# Side-chain chemistry at a minibinder interface with a CASTOR ACT domain-containing protein

A surface rich in charged residues poses a difficult chemical problem, because water already solvates it well and a binder must compensate for the water it displaces. The site considered here, on a CASTOR ACT domain-containing protein, mixes arginine, lysine and glutamate side chains with exposed backbone and a few nonpolar groups.

The target sequence is: MDNIDLTDVIQSSRVIVRSGRYAYLKTQTETVSTRHFLIARDKDEITIVTEEENIPQTSFEKEVGWFNLIEVRVSQPFVAKGFISRITQAISERDLNVLVVSTFSKDYFLVREECIDTAITALRELGFPLSIEKSRKA

The starting design, a minibinder of 90 residues, is: MLKFIQEVTGSTTGDLDEIKKAVLESLKEANVPEIDDPEKIVEKLEAKYKDGEEVILPVKMGNIKLNVIVYPDEDDGGYIVQIDIHRILN

Folding the sequences together gives this model.
């Protein structure tokens, strides 16, 4: 069952290394901010993933940072079997941890900021068209 | 298996004609011997181009693979032109 060639999906899916650095926050308090990258509620906690400038001044239980955000504009969302696995395998083979967030049309990967250059190398060697976003705070 | 060799970037604030010029200039700057007809690559890019959208054109020539990428510059307006060059490993 090889309906989709991952090589074709990779070469048509642009990767963007987003500027800025992100933190994971653990909280029990619902937020009203619309600036967070991710707000996820499960039965135990609320997880917020957000850029440094958007970290709330209100209390939260834990903060884990710093990460860089890798946006993958997957050309065939929902149907590319093995796509995320191929990416996470390439990154983990370089002895890096990687965190994954999928949205409706994109797959996102978070890696420690000190590891971003290694992750970029891994993704380029997979054949991804890859661009690095310029800082907006110039 | 691919080995990343080089990235060449350019930018333009112009229309399709300026984008085509920027792509051609970037291909020449890359100085890849396997590219013997860069104007043909620009023609293929033009055929895929839609204003305001990103365009990704993969091109294979012998043991070289290129990604020719044109995308809107979110910060400064205009377009970024990028050539990614890989060697195909067997």
């Amino acid at each position: 069952m090889d309906n989709i060639d991952l090589t074709d999906v990779i070469q048509s899916s642009r990767v963007i290394v987003r500027s800025g650095r992100y933190a994971y926050l653990k909280t029990q308090t619902e937020t009203v901010s619309t600036r967070h990258f991710l707000i996820a509620r499960d039965k135990d906690e609320i997880t917020i993933v957000t850029e440094e400038e958007n970290i709330p001044q209100t209390s939260f239980e834990k903060e884990v940072g710093w990460f860089n955000l890798i946006e993958v504009r997957v050309s065939q969302p929902f149907v590319a079997k093995g796509f995320i696995s191929r990416i996470t395998q390439a990154i983990s083979e370089r002895d890096l941890n990687v965190l994954v967030v999928s949205t409706f049309s994109k797959d996102y990967f978070l890696v420690r900021e000190e590891c971003i250059d290694t992750a970029i190398t891994a993704l380029r060697e997979l054949g991804f068209p890859l661009s690095i976003e310029k800082s907006r705070k110039a | 298996m691919l080995k990343f060799i080089q990235e060449v970037t350019g930018s333009t604030t112009g229309d399709l004609d300026e984008i085509k010029k920027a792509v051609l200039e970037s291909l020449k700057e890359a100085n890849v011997p396997e590219i013997d007809d860069p104007e043909k690559i620009v023609e293929k890019l033009e055929a895929k181009y839609k204003d305001g959208e990103e365009v990704i054109l993969p091109v294979k020539m012998g043991n070289i693979k290129l990604n020719v990428i044109v995308y809107p510059d979110e910060d400064d307006g205009g377009y970024i032109v990028q050539i990614d060059i890989h060697r195909i490993l067997n």

All structures and changes in binding described here are computational predictions, not experimental observations. Each trial makes one mutation in the parent, the best design up to that point.

## Binder strands 1 and 4 and the acidic loop

The first trial changes His86 to Phe in strand 4, where the histidine hydrogen-bonds to the backbone of target Arg124. The prediction is greatly improved binding, and the variant becomes the parent. Phe86 packs against Arg124, while binder Asn67 loses contact with target Pro129 and binder Asp76 loses its salt bridge to target Lys134. A nonpolar ring probably covers the arginine at a lower desolvation cost than histidine does.

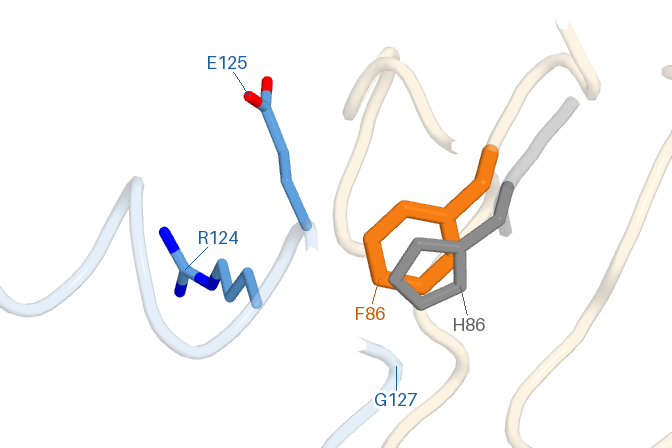
His86 to Phe near target Arg124, Glu125 and Gly127, with the old side chain gray, the new one orange and target residues blue. These views use one predicted model apiece and draw its polar contacts as dashes; the text counts only contacts that most of the models share.

Glu74 to Met alters a loop residue that pairs with target Arg18 but lies near the like charge of target Glu133. If this mutation is made, the parent is predicted to remain the better binder. Methionine finds no lasting contact, suggesting that the salt bridge outweighs any repulsion.

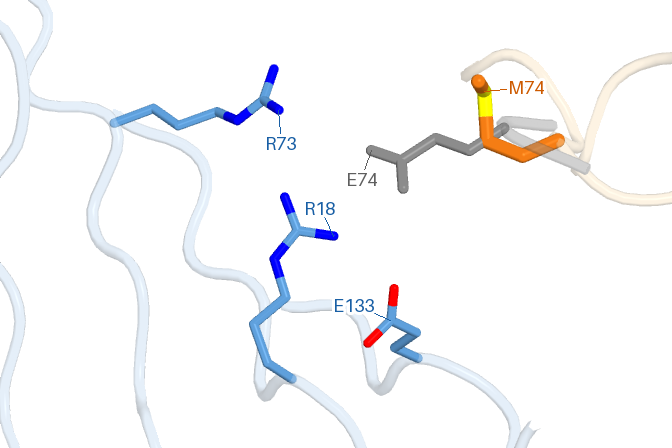
Glu74 to Met, with target Arg18, Arg73 and Glu133.

Glu7 to Ile replaces a strand 1 residue that forms a salt bridge with target Arg124. With isoleucine in place, computed binding is far weaker than the parent's. The variant cannot be placed reliably on the target, so its contacts are unknown, although loss of the charge pair is a plausible cause.

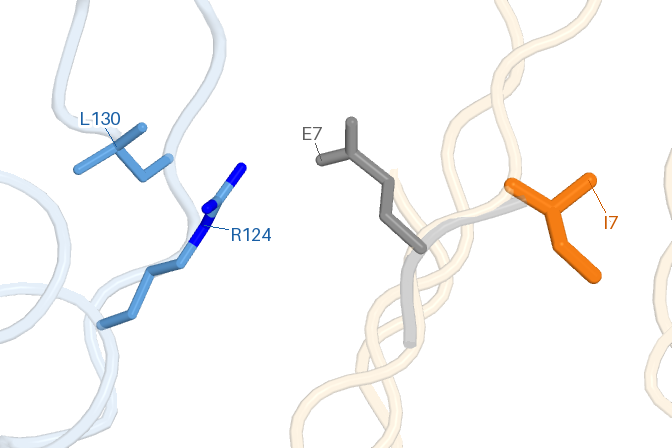
Glu7 to Ile, overlaid on the parent's pose, with target Arg124 and Leu130.

Leu2 to Tyr enlarges a strand 1 side chain that rests against target Glu125. There is reason to expect neither stronger nor weaker binding, and leucine stays. Tyrosine hydrogen-bonds to target Gln11, makes a backbone hydrogen bond with Glu125, and lies along target Glu125, Leu126 and Gly127. These added contacts bring no evident advantage.

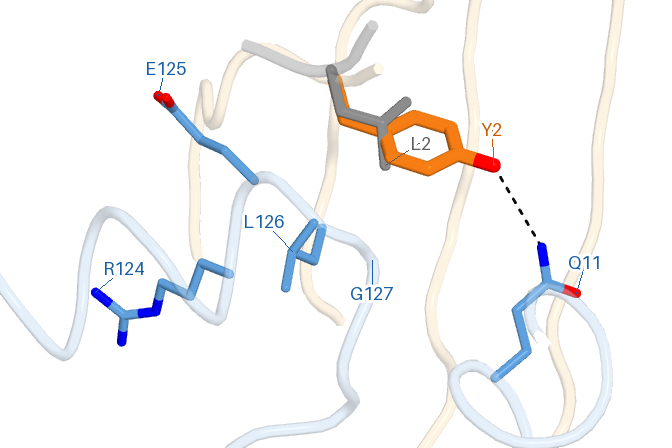
Leu2 to Tyr, with target Gln11 and Arg124 through Gly127.

Asp75 to Gln changes a loop residue that pairs with target Arg136 in the starting design but has no stable partner in the parent. The glutamine variant is predicted to outperform the parent and is carried forward. Gln75 packs against target Lys134 and hydrogen-bonds to its backbone, and binder Asp76 regains its salt bridge to that lysine. The longer, neutral side chain may help by donating a hydrogen bond while easing repulsion within the acidic loop.

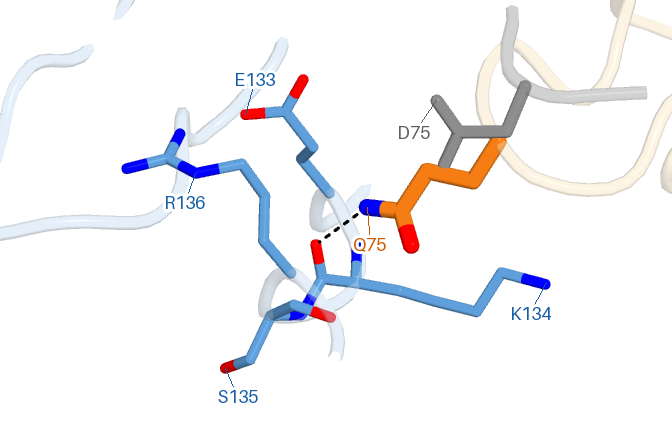
Asp75 to Gln, with target Glu133 through Arg136.

## Binder strand 2, the preceding loop and the N-terminus

Ile56 to Lys puts a charge on strand 2, where isoleucine contacts target Ser12, Arg14 and Pro129. Engineered into the parent, the mutation loosens modelled binding and is dropped. Lysine still meets Ser12 and Pro129 and hydrogen-bonds to the Ser12 backbone, but loses contact with Arg14, perhaps because the positive charges repel.

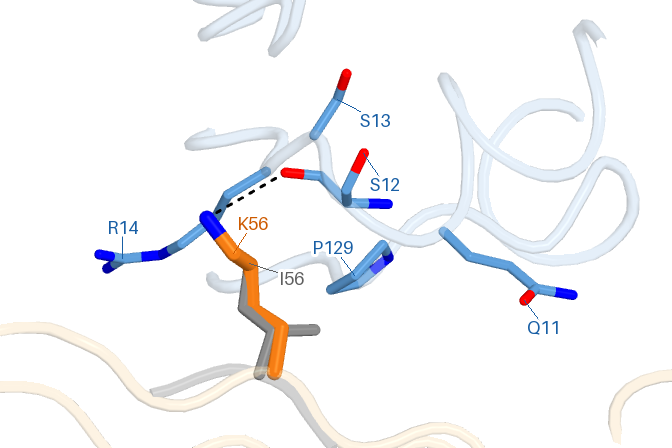
Ile56 to Lys, with target Gln11 through Arg14 and Pro129.

Ile56 to Leu presents an isomeric side chain to the same target residues. The computed result is improved binding, and this variant becomes the parent. Leucine keeps the same partners, while binder Phe4 gains packing against target Glu125. Its different branching may fit the patch better, though the local contacts do not explain the gain.

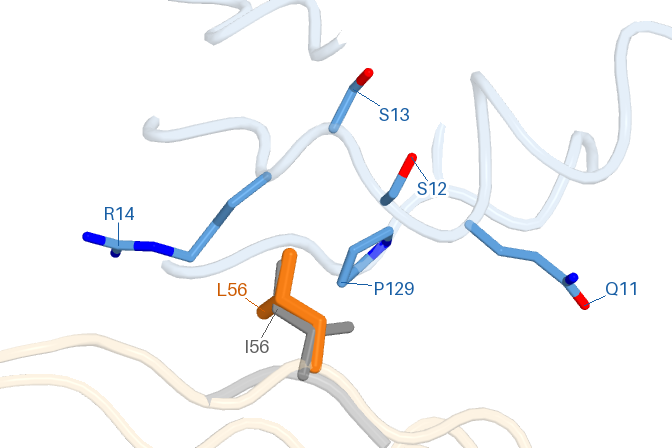
Ile56 to Leu, with target Gln11 through Arg14 and Pro129.

Leu2 to Ser shortens the side chain lying against target Glu125. Given this exchange, the parent is expected to bind better. Serine only grazes Glu125, and binder Asn67 loses a hydrogen bond to the backbone of target Phe128. Serine is probably too small to replace leucine's packing.

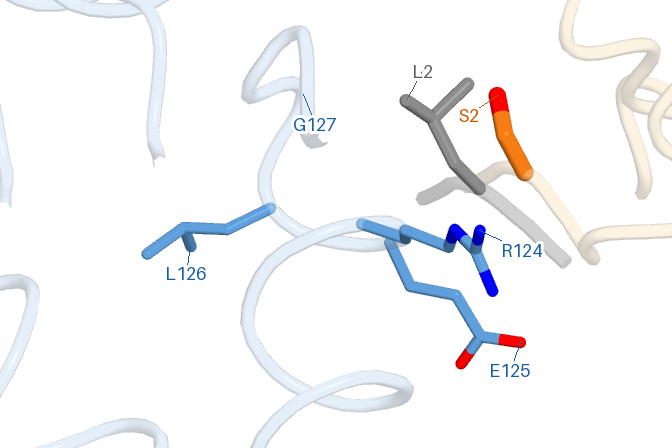
Leu2 to Ser, with target Arg124 through Gly127.

Glu54 to Phe replaces a loop residue that lies against target Arg14 and forms salt bridges with it and target Arg73. With phenylalanine in place, predicted binding is weaker than the parent's. The ring contacts Arg14 and target Pro129, but the salt bridges are gone. Binder Leu56 trades target Ser12 and Arg14 for Gln11, and binder Asn67 loses its hydrogen bond to target Gly127. A new bond from binder Gln75 to the backbone of target Ser135 apparently cannot offset these losses.

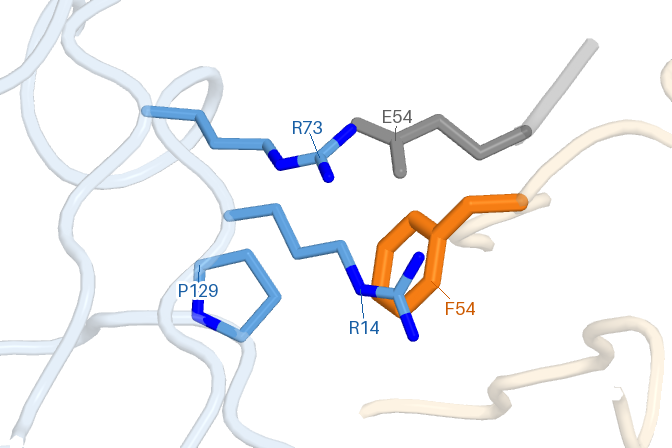
Glu54 to Phe, with target Arg14, Arg73 and Pro129.

Leu2 to Asp places a carboxylate where leucine meets target Glu125. There is reason to expect weaker binding. As with serine, contact with Glu125 becomes marginal and binder Asn67 loses its bond to target Phe128. Lost packing is the likely shared cause, possibly compounded here by charge repulsion.

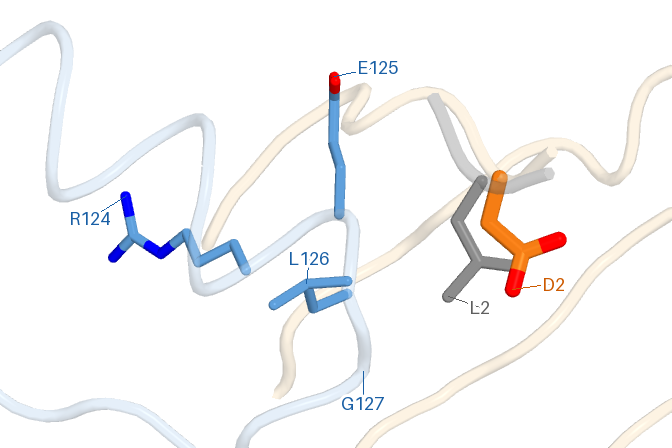
Leu2 to Asp, with target Arg124 through Gly127.

## Binder strand 3 and the N-terminal region

Lys65 to Gln neutralizes a strand 3 residue that hydrogen-bonds to target Gln11. The variant is predicted to perform like the parent, which is retained. Glutamine scarcely reaches Gln11, and the bond from binder Asn67 to target Phe128 disappears. Neither hydrogen bond seems essential, so losing the latter is unlikely by itself to explain the results at position 2.

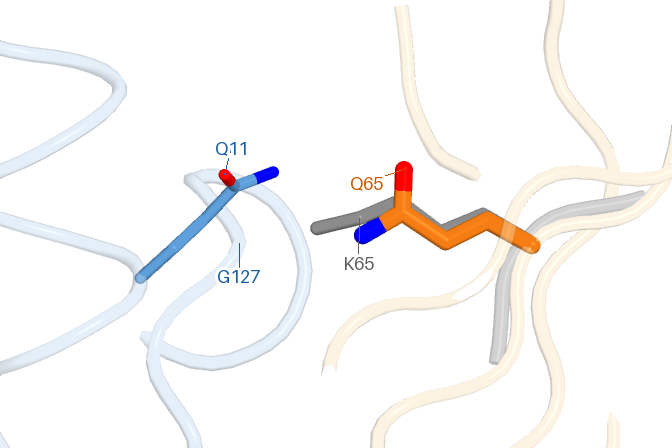
Lys65 to Gln, with target Gln11 and Gly127.

Thr13 to Pro alters a binder loop residue with no persistent target contact. Introduced into the parent, the mutation roughly preserves computed binding and is not adopted. Proline does not engage the target either, which probably explains the tolerance.

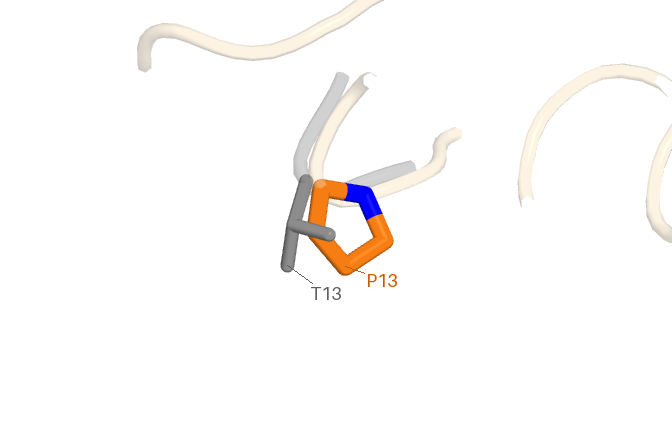
Thr13 to Pro, with no target residue near enough to be drawn.

Leu2 to Lys offers an opposite charge to target Glu125, leucine's packing partner. The prediction is impaired binding. Lysine only brushes target Glu125, Leu126 and Gly127. Binder Phe4 loses its packing and backbone hydrogen bond with Glu125, and binder Asn67 again releases target Phe128. The position appears to need a broad nonpolar surface, which leucine and tyrosine both supply, more than a complementary charge.

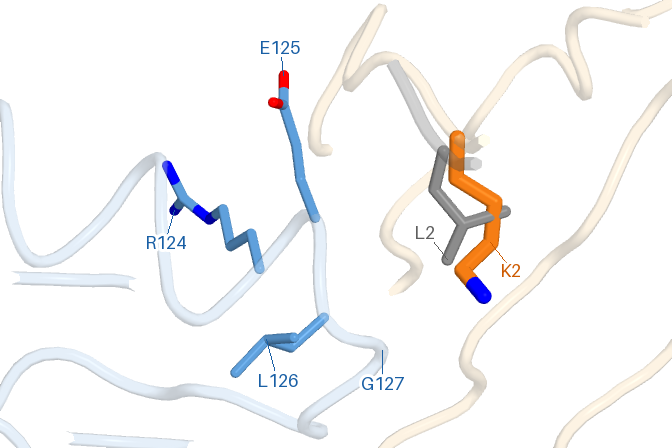
Leu2 to Lys, with target Arg124 through Gly127.

## Along the target's C-terminal segment

Gln82 to Tyr replaces a strand 4 amide that hydrogen-bonds to the backbone of target Leu130. If tyrosine is introduced, the parent is predicted to be the better binder. Tyr82 hydrogen-bonds to target Arg124 and lies against target Leu130 and Ser131. Binder Asn67, Ile69 and Asp84 gain packing with target Pro129, Leu130 and Arg124, respectively, while binder Glu54 loses its packing with target Arg14. The original bond to the backbone may be worth more than the added contact.

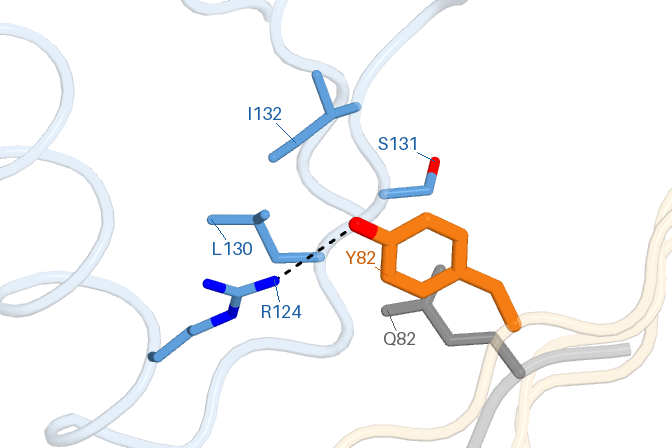
Gln82 to Tyr, with target Arg124 and Leu130 through Ile132.

Phe4 to Gln changes a strand 1 residue that packs against target Arg124 and Glu125 and hydrogen-bonds to Glu125 through its own backbone. With glutamine in place, modelled binding is weaker than the parent's. Only faint contact with these residues remains, suggesting that the ring both supplies packing and holds the backbone in position.

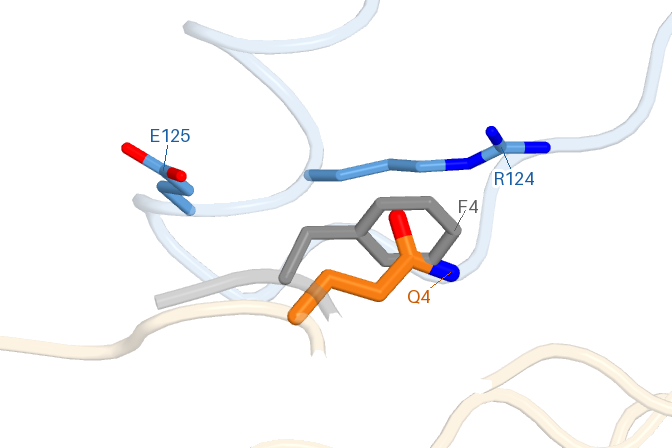
Phe4 to Gln, with target Arg124 and Glu125.

Asp76 to Glu lengthens the loop side chain paired with target Lys134. Binding is expected to be neither stronger nor weaker, and aspartate stays. Glutamate gives up the salt bridge and makes only glancing contact with target Lys137. This charge pair near the target's chain end probably contributes little.

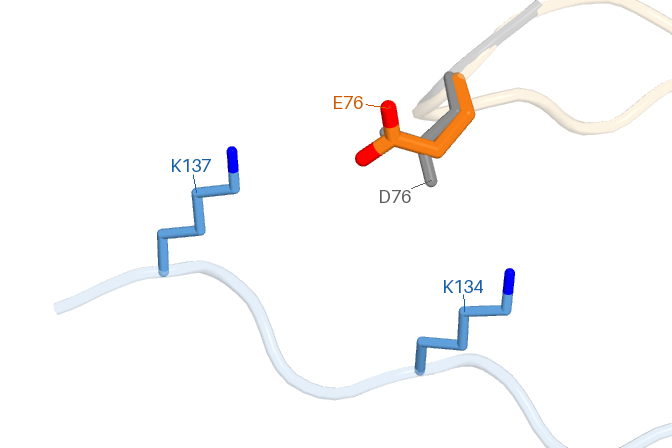
Asp76 to Glu, with target Lys134 and Lys137.

Asp84 to Gln neutralizes a strand 4 residue that forms a salt bridge with target Arg124. The variant is predicted to underperform the parent. Gln84 hydrogen-bonds to the backbone of target Leu130, and binder Gln82 gains contacts with target Ser131. However, binder Phe4 loses packing with target Glu125, and binder Asn67 loses its bond to target Phe128. The neutral contacts seem a poor substitute for the charge pair.

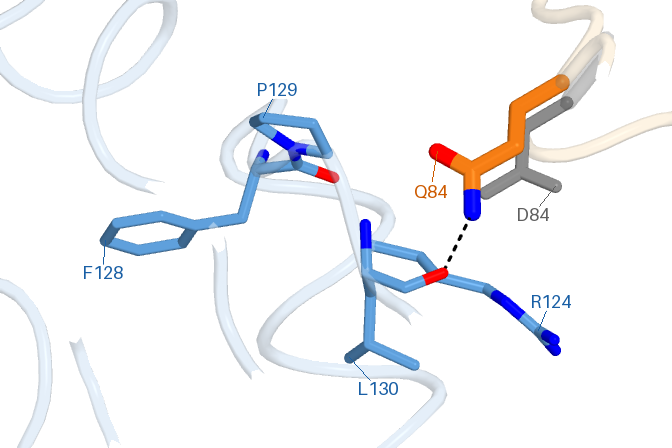
Asp84 to Gln, with target Arg124 and Phe128 through Leu130.

## The interface as a whole

The best design carries His86 to Phe, Asp75 to Gln and Ile56 to Leu. It is predicted to bind far better than the starting design, and its interface is modelled with confidence.

Its sequence is: MLKFIQEVTGSTTGDLDEIKKAVLESLKEANVPEIDDPEKIVEKLEAKYKDGEEVLLPVKMGNIKLNVIVYPDEQDGGYIVQIDIFRILN

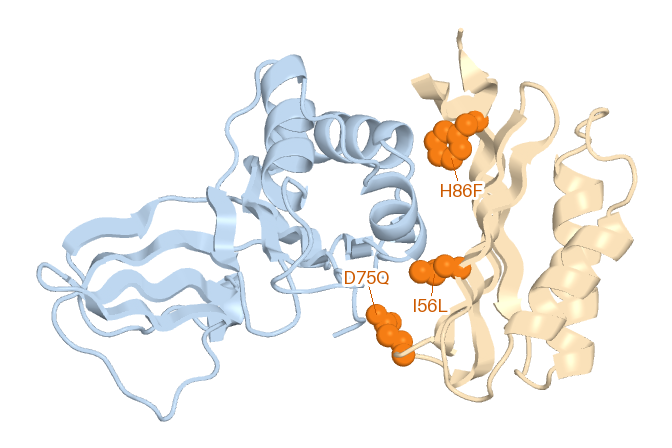
The final complex, with the target pale blue, the binder pale orange and side chains that differ from the start as orange spheres.

The predictions favor a binder that meets the target's arginines with both packing and opposite charge. Around target Arg124, this means aromatic rings at binder positions 4 and 86 and carboxylates at 7 and 84. Around target Arg14, it means a nonpolar residue at 56, with leucine the best tried, and a glutamate at 54 that also reaches target Arg73. They also favor glutamate at 74 for target Arg18, leucine or tyrosine at 2, and glutamines at 75 and 82 to hydrogen-bond to the target's backbone.

Binder positions 13, 65 and 76 tolerate the substitutions tried. The predictions argue against removing the carboxylates paired with arginines in this design, placing small or charged residues at 2, and introducing glutamine at 4, lysine at 56 or tyrosine at 82, even where such a change creates new contacts.